# Mutating a minibinder against CyaY

The target was the iron-sulfur cluster assembly protein CyaY from a Betaproteobacteria bacterium.

Target sequence: MTETEFLDRAATVWDAIERKVDAWSRNDDTEVESGRHGPVLELEFPSGRKLVLNLQTPMQQIWLASPRGAFHFGWREGAWIDTRSGLDFWKVFLEQASLEAGQRLADTD

Starting binder: MTKAERLEALRARGPGDQREYEQQLRIYNRILRELKAKLAKAGGRDRADDAQEVRAFANFIQDMKEEWAKAFASLRREIERVERE

Computed backbone of the complex, before any changes:
Amino acid sequence: MTETEFLDRAATVWDAIERKVDAWSRNDDTEVESGRHGPVLELEFPSGRKLVLNLQTPMQQIWLASPRGAFHFGWREGAWIDTRSGLDFWKVFLEQASLEAGQRLADTD
Amino acid sequence: MTKAERLEALRARGPGDQREYEQQLRIYNRILRELKAKLAKAGGRDRADDAQEVRAFANFIQDMKEEWAKAFASLRREIERVERE
Repeated sequence: MTETEFLDRAATVWDAIERKVDAWSRNDDTEVESGRHGPVLELEFPSGRKLVLNLQTPMQQIWLASPRGAFHFGWREGAWIDTRSGLDFWKVFLEQASLEAGQRLADTD
Repeated sequence: MTKAERLEALRARGPGDQREYEQQLRIYNRILRELKAKLAKAGGRDRADDAQEVRAFANFIQDMKEEWAKAFASLRREIERVERE
């Protein structure tokens, strides 16, 4: 994967996350504050706890920091896959977000 | 690509990688400071949860430092390898 392809695919993920955050406000009454800071996307839940995502361009990975641990996602056969567990990015992300929200959040994209 | 073009491309990556790393480190260090400040004010049930979050983000920063050190070392080794061809 070229660096340009990596950055394009990662931007799609960031955009999708921000769309989900907006939908949670409307549909699940969960106000999550989002902010982009260069390669970092910071999410703050009503509890004050955070999920933070960043690009790791040399490794061509997306990393997720949560109060419960860290996940490293590489592009494998059309999906972002955690290098340790083999779990899909969206499965892990929604699970971590639902835990911080105290409810199951909708997967609306 | 010629050897010279390959070396130019590899050498051009270093400054950008360094900037990406430094930006991320600044952002995560700010986040950790905020989480530590929250922990310092926490009481009761919140203290355990806040402490867990501080530990998780501190560990994440350390992991990031270690993986970026490997990435920088790998780039240096690749430049050296191509130079010797």

All structures and effects on binding described here were computed rather than measured.

## The sheet face and its flanking loops

Adding I31E to the binder was predicted to make binding much weaker. I31, on helix 1, had rested against E42, K50 and V52 in the target's strands. Glutamate formed a salt bridge with CyaY K50, but lost V52 and put its negative charge beside E42. The salt bridge probably could not pay for that repulsion and the lost hydrophobic packing.

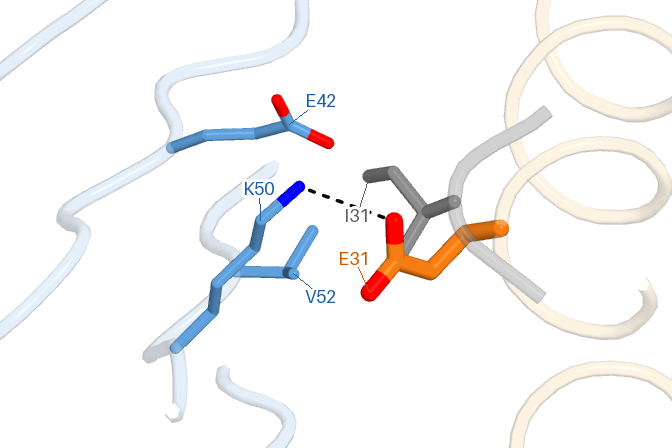
Binder mutation I31E beside target E42, K50 and V52, with the old side chain gray, the new one orange and target residues blue. Dashes in these pictures mark polar contacts in a single prediction; the text follows the consensus of the predictions, so the two can differ.

When introduced into helix 2, F57M impaired predicted binding. The phenylalanine had covered target K50, V52, A65 and S66, whereas methionine only grazed V52 and A65. Both are hydrophobic, so the likely difference was shape, with a broad ring covering this surface better than a thin, flexible chain.

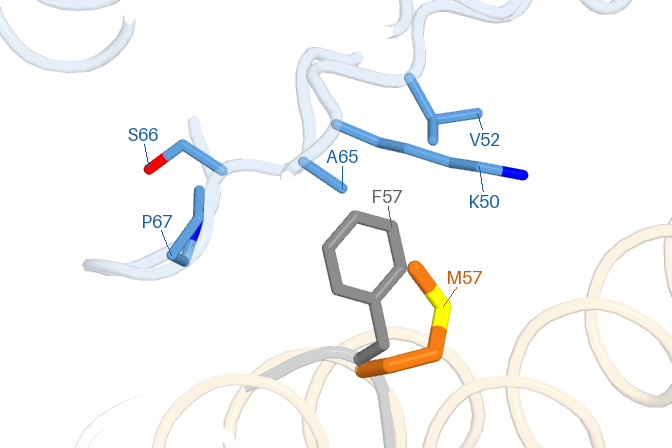
Binder F57M with target K50, V52, A65 and S66.

A56E, compared with the parent, was predicted to leave affinity about the same. This helix 2 alanine had touched target P67, and glutamate extended the contact along the loop to R68 and G69. Touching more of that loop brought no evident benefit, and the mutation was not kept.

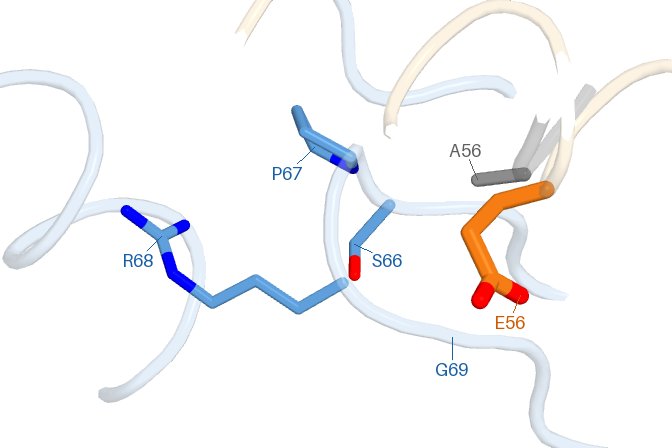
Binder A56E with target P67, R68 and G69.

Adding D49Y was expected to make little difference to binding. On helix 2, aspartate's salt bridge with target R49 gave way to tyrosine packing against the same arginine. Aromatic rings can sit favorably against arginine, so one interaction may simply have replaced the other.

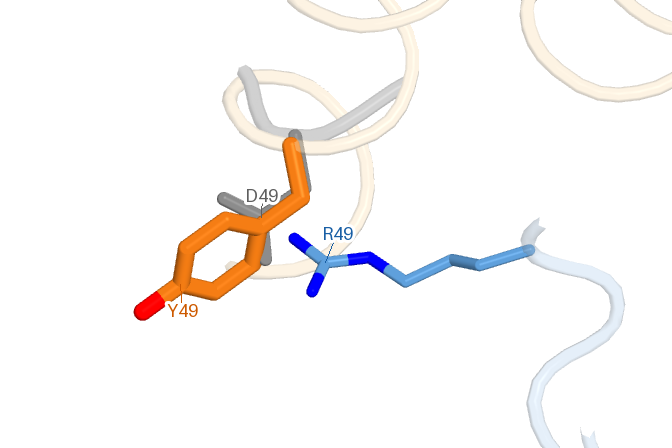
Binder D49Y with target R49.

Introduced together, I27E, I31Q and F57V severely impaired modelled binding. On helix 1, position 27 gave up its packing against target H37 and V40 and brought a like charge near E42. Binder Q31 only brushed CyaY E42, and binder V57 had no steady contact. Stripping hydrophobic coverage from both helices was the likely problem, though each mutation's share could not be separated.

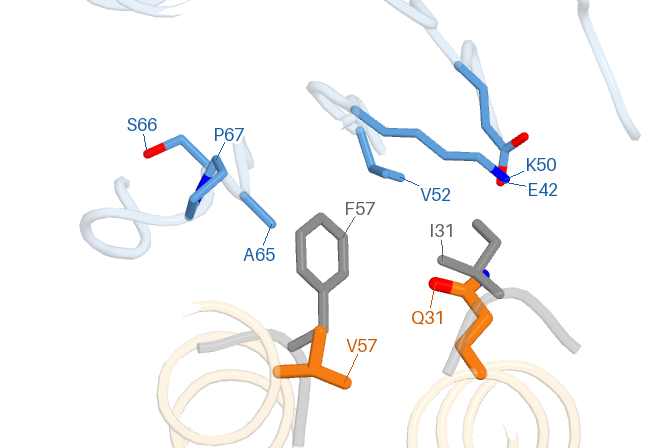
Binder F57V and I31Q with target E42, K50, V52 and A65.

## Along both binder helices

Compared with the parent, still the starting design, D17G was predicted to reduce affinity. D17, on helix 1, had only skimmed target P58, and glycine made no lasting contact. So small a change hardly explained the result, although glycine's flexibility may have destabilized the helix.

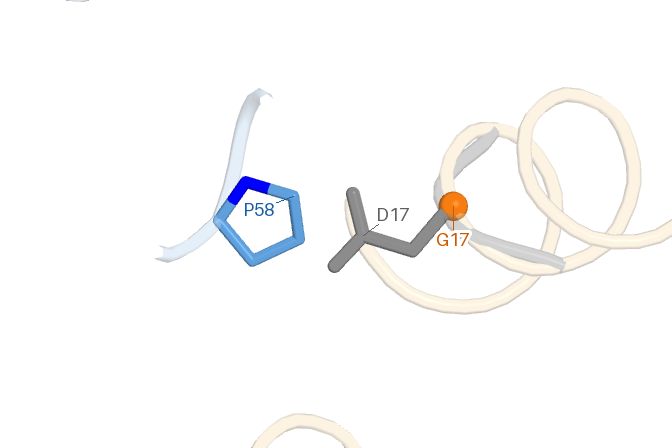
Binder D17G with target P58.

Adding I31N, Q52E and A56S was expected to weaken binding greatly. Asparagine kept only faint contact with target E42, K50 and V52. On helix 2, E52 lost glutamine's light touch on CyaY P67 and R68, while binder S56 merely grazed the loop where alanine had packed. A polar residue at position 31 was again a plausible cause, but this variant did not isolate it.

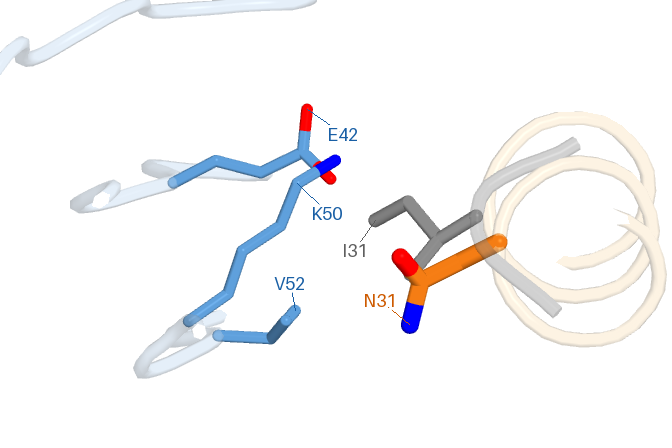
Binder I31N with target E42, K50 and V52.

When combined, I27L, E53R and D63N sharply impaired predicted binding. Leucine retained the packing against target H37 and V40, and asparagine retained the hydrogen bond to target H72. The larger change was at position 53 on helix 2, where arginine lost glutamate's hydrogen bond to the CyaY K50 backbone. It reached target E100 for a salt bridge but also sat near R49 and R68, making charge repulsion a reasonable suspect.

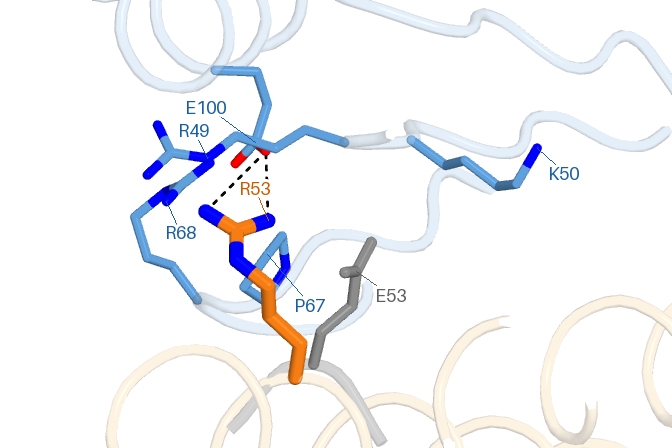
Binder E53R with target R49, K50, R68 and E100.

The variant carrying Q24Y, F60Y and D63N was predicted to have far lower affinity than the parent. Q24, on helix 1, had hydrogen-bonded to target N54, Q56 and the L55 backbone, and F60, on helix 2, had lain against target W63, A65 and A70. The new complex could not be modelled reliably, leaving no contacts to compare. Crowding by either tyrosine was possible, but only a guess.

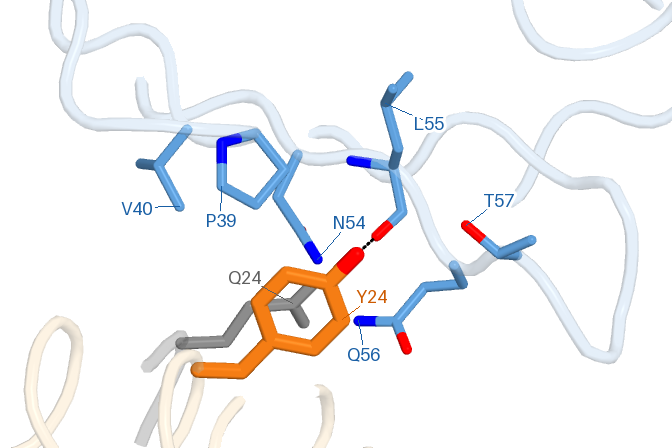
Binder Q24Y with target P39, N54, L55 and Q56.

## The charged patch around CyaY R49 and E42

Adding E53D was predicted to leave binding essentially unchanged. The shorter acid lost the hydrogen bond to the target's K50 backbone, but stayed against P67 and formed a salt bridge with R49. Alongside the variant containing E53R, this suggested that negative charge mattered more here than that particular hydrogen bond.

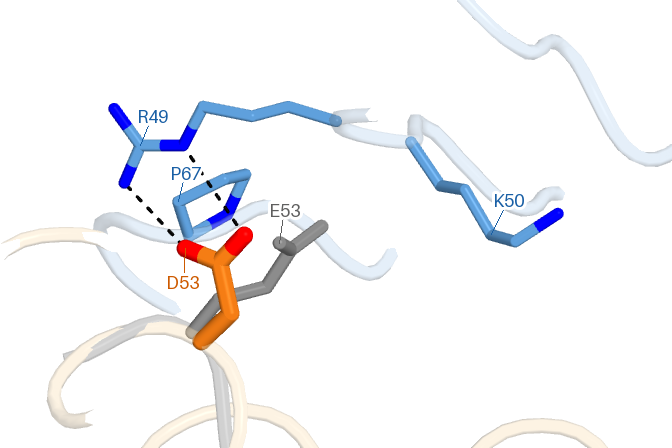
Binder E53D with target R49, K50 and P67.

When introduced into helix 1, E34R impaired computed binding. E34 had sat close to the like-charged target E42, yet arginine scarcely engaged that residue. Meanwhile, the binder's neighboring R30 lost its salt bridge to CyaY E42. Reversing the charge may therefore have disturbed a useful pairing without supplying a replacement.

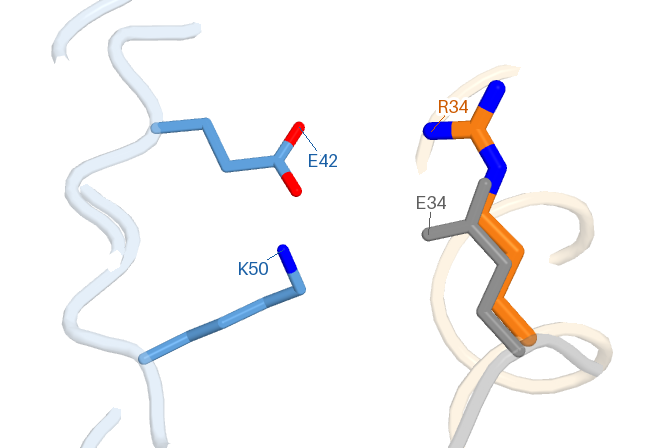
Binder E34R with target E42 and K50.

## The edges near CyaY P58 and R49

D17Y, compared with the unchanged parent, was predicted to enhance affinity. Where aspartate had hardly reached target P58, tyrosine packed against T57 and P58 and hydrogen-bonded to E3. Its longer reach, with a ring for packing and a hydroxyl at the tip, probably suited this partly polar edge. This variant became the parent.

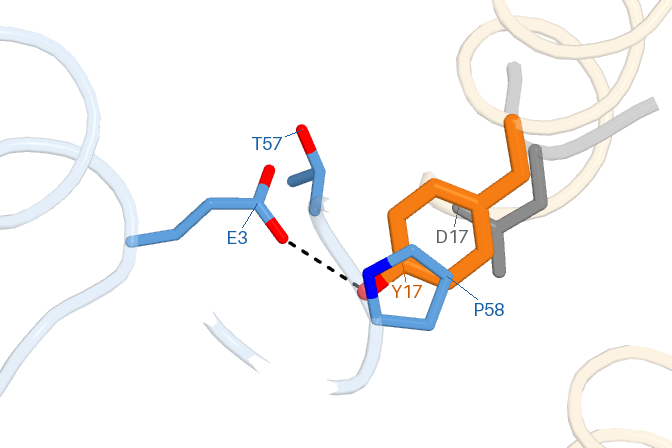
Binder D17Y with target E3, T57 and P58.

Adding D49E to the new parent was expected to make no real difference to binding. Here D49 had used its backbone to hydrogen-bond with target R49, and glutamate formed a salt bridge instead. As with tyrosine earlier, the position seemed tolerant of different ways to meet that arginine. D49 stayed.

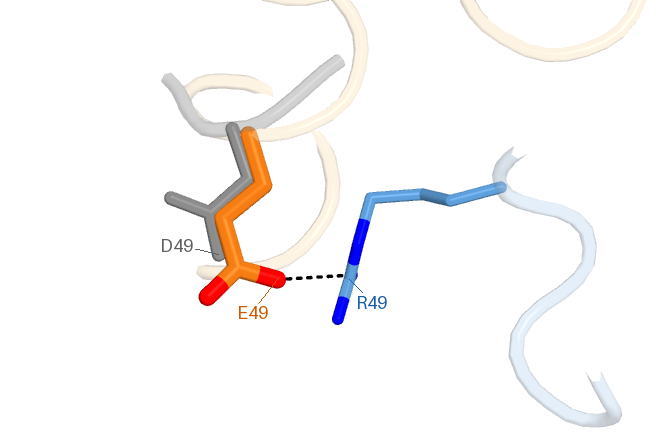
Binder D49E with target R49.

Introduced together, Q24N, D63E and W68R improved predicted binding. Asparagine kept the packing against target P39 and N54 and the hydrogen bond to the L55 backbone, but lost the V40 contact and the hydrogen bond to N54. On helix 2, D63 had only grazed target W63 in this parent, whereas the longer glutamate packed against it and formed a salt bridge with CyaY R84.

Farther along that helix, arginine at position 68 made no steady contact, giving up tryptophan's interactions with target Q56 and P58. D63E offered the most visible gain, but no variant tested it alone. All three mutations were carried forward with D17Y.

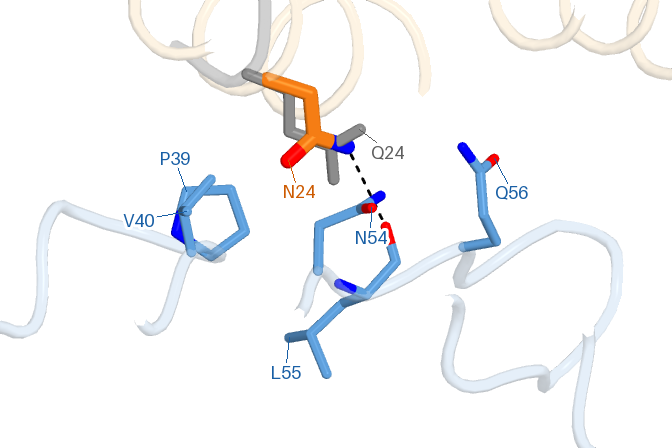
Binder Q24N with target P39, N54, L55 and Q56.

## The strands around CyaY W63 and N54

M64V, compared with this parent, was predicted to reduce affinity. Both side chains packed against target W63 from helix 2, so the local contacts did not explain the drop. Elsewhere, binder Y28 lost its contacts with target A65 and the V52 backbone, and binder F57 lost target K50. Valine, branched near the backbone and less favorable in helices, may have shifted how the binder sat in this background.

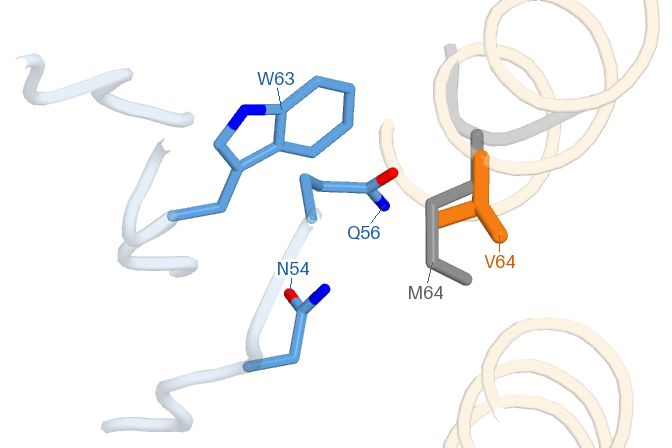
Binder M64V with target N54, Q56 and W63.

Adding Y28N was expected to leave binding about as strong as before. On helix 1, tyrosine had packed against target V52, N54 and A65 and hydrogen-bonded to N54 and the V52 backbone. Asparagine kept only the hydrogen bond to CyaY N54. Binder F60 gained packing against that same residue, which may have partly compensated. The mutation was not retained.

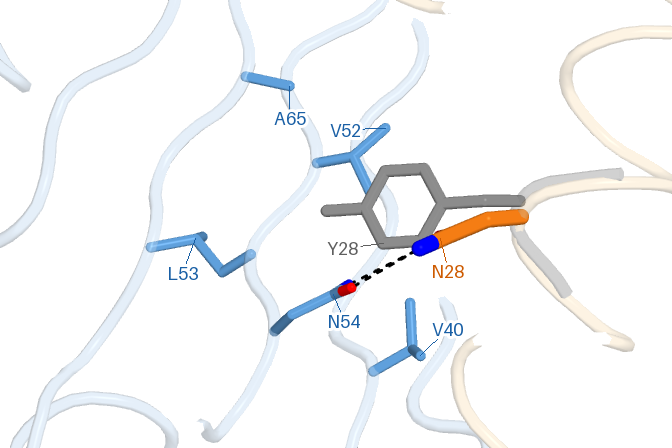
Binder Y28N with target V52, N54 and A65.

When introduced together, Y28N, K38R and M64V had little effect on modelled binding. Asparagine again bonded to target N54, and valine again lay against target W63. On helix 1, R38 kept lysine's hydrogen bond to the CyaY G48 backbone and added packing against G48 and R49, despite the latter's like charge. The cost of M64V alone was not apparent here, though which companion offset it remained unclear. The parent was kept.

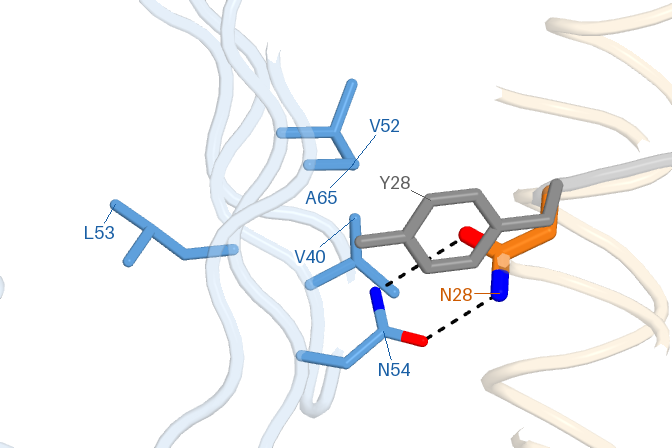
Binder Y28N, from the combined variant, with target V52, N54 and A65.

Y28F, compared with the parent, was predicted to roughly preserve affinity. Phenylalanine lost tyrosine's hydrogen bonds but packed against target V40, V52 and N54, while binder N24 gained a hydrogen bond to CyaY N54. Taken with Y28N, this suggested that either ring packing or a polar contact could serve at position 28. Tyrosine stayed.

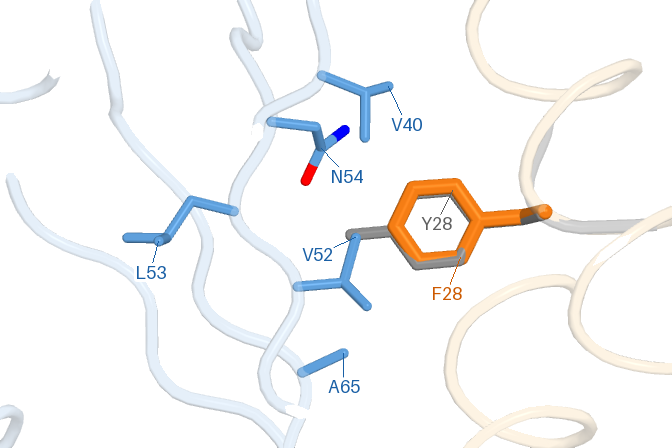
Binder Y28F with target V40, V52 and N54.

## The interface as a whole

The best design overall carried D17Y, Q24N, D63E and W68R. Its interface was modelled with confidence, and it was predicted to bind better than the starting binder.

Final binder: MTKAERLEALRARGPGYQREYEQNLRIYNRILRELKAKLAKAGGRDRADDAQEVRAFANFIQEMKEERAKAFASLRREIERVERE

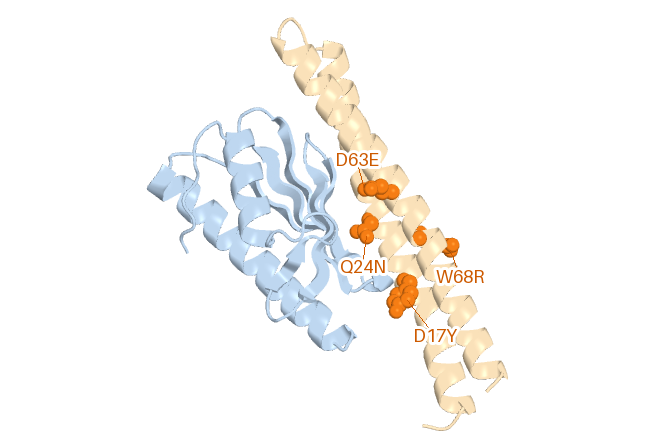
The final complex, with the target pale blue, the binder pale orange and side chains that differ from the start as orange spheres.

The predictions favored hydrophobic coverage of the CyaY sheet, most clearly from binder I31 and the aromatic F57 against target K50 and V52. Binder I27 and F60 extended that coverage, though they were only changed in combinations. Methionine was the safer choice at position 64, beside target W63.

Around this core, they favored tyrosine at binder position 17, reaching target E3 and P58. They also favored the combination that placed a small amide at 24, by the target's L55 backbone, and glutamate at 63, by target W63 and R84. Either acid suited binder position 53, while positions 28, 49 and 56 tolerated the single mutations tried.

The predictions argued against polar residues at binder position 31, losing the ring at 57, glycine at 17 and arginine at 34. With less certainty, since these came only in combinations, they also disfavored an acid at 27, a positive charge at 53 and tyrosines at 24 and 60.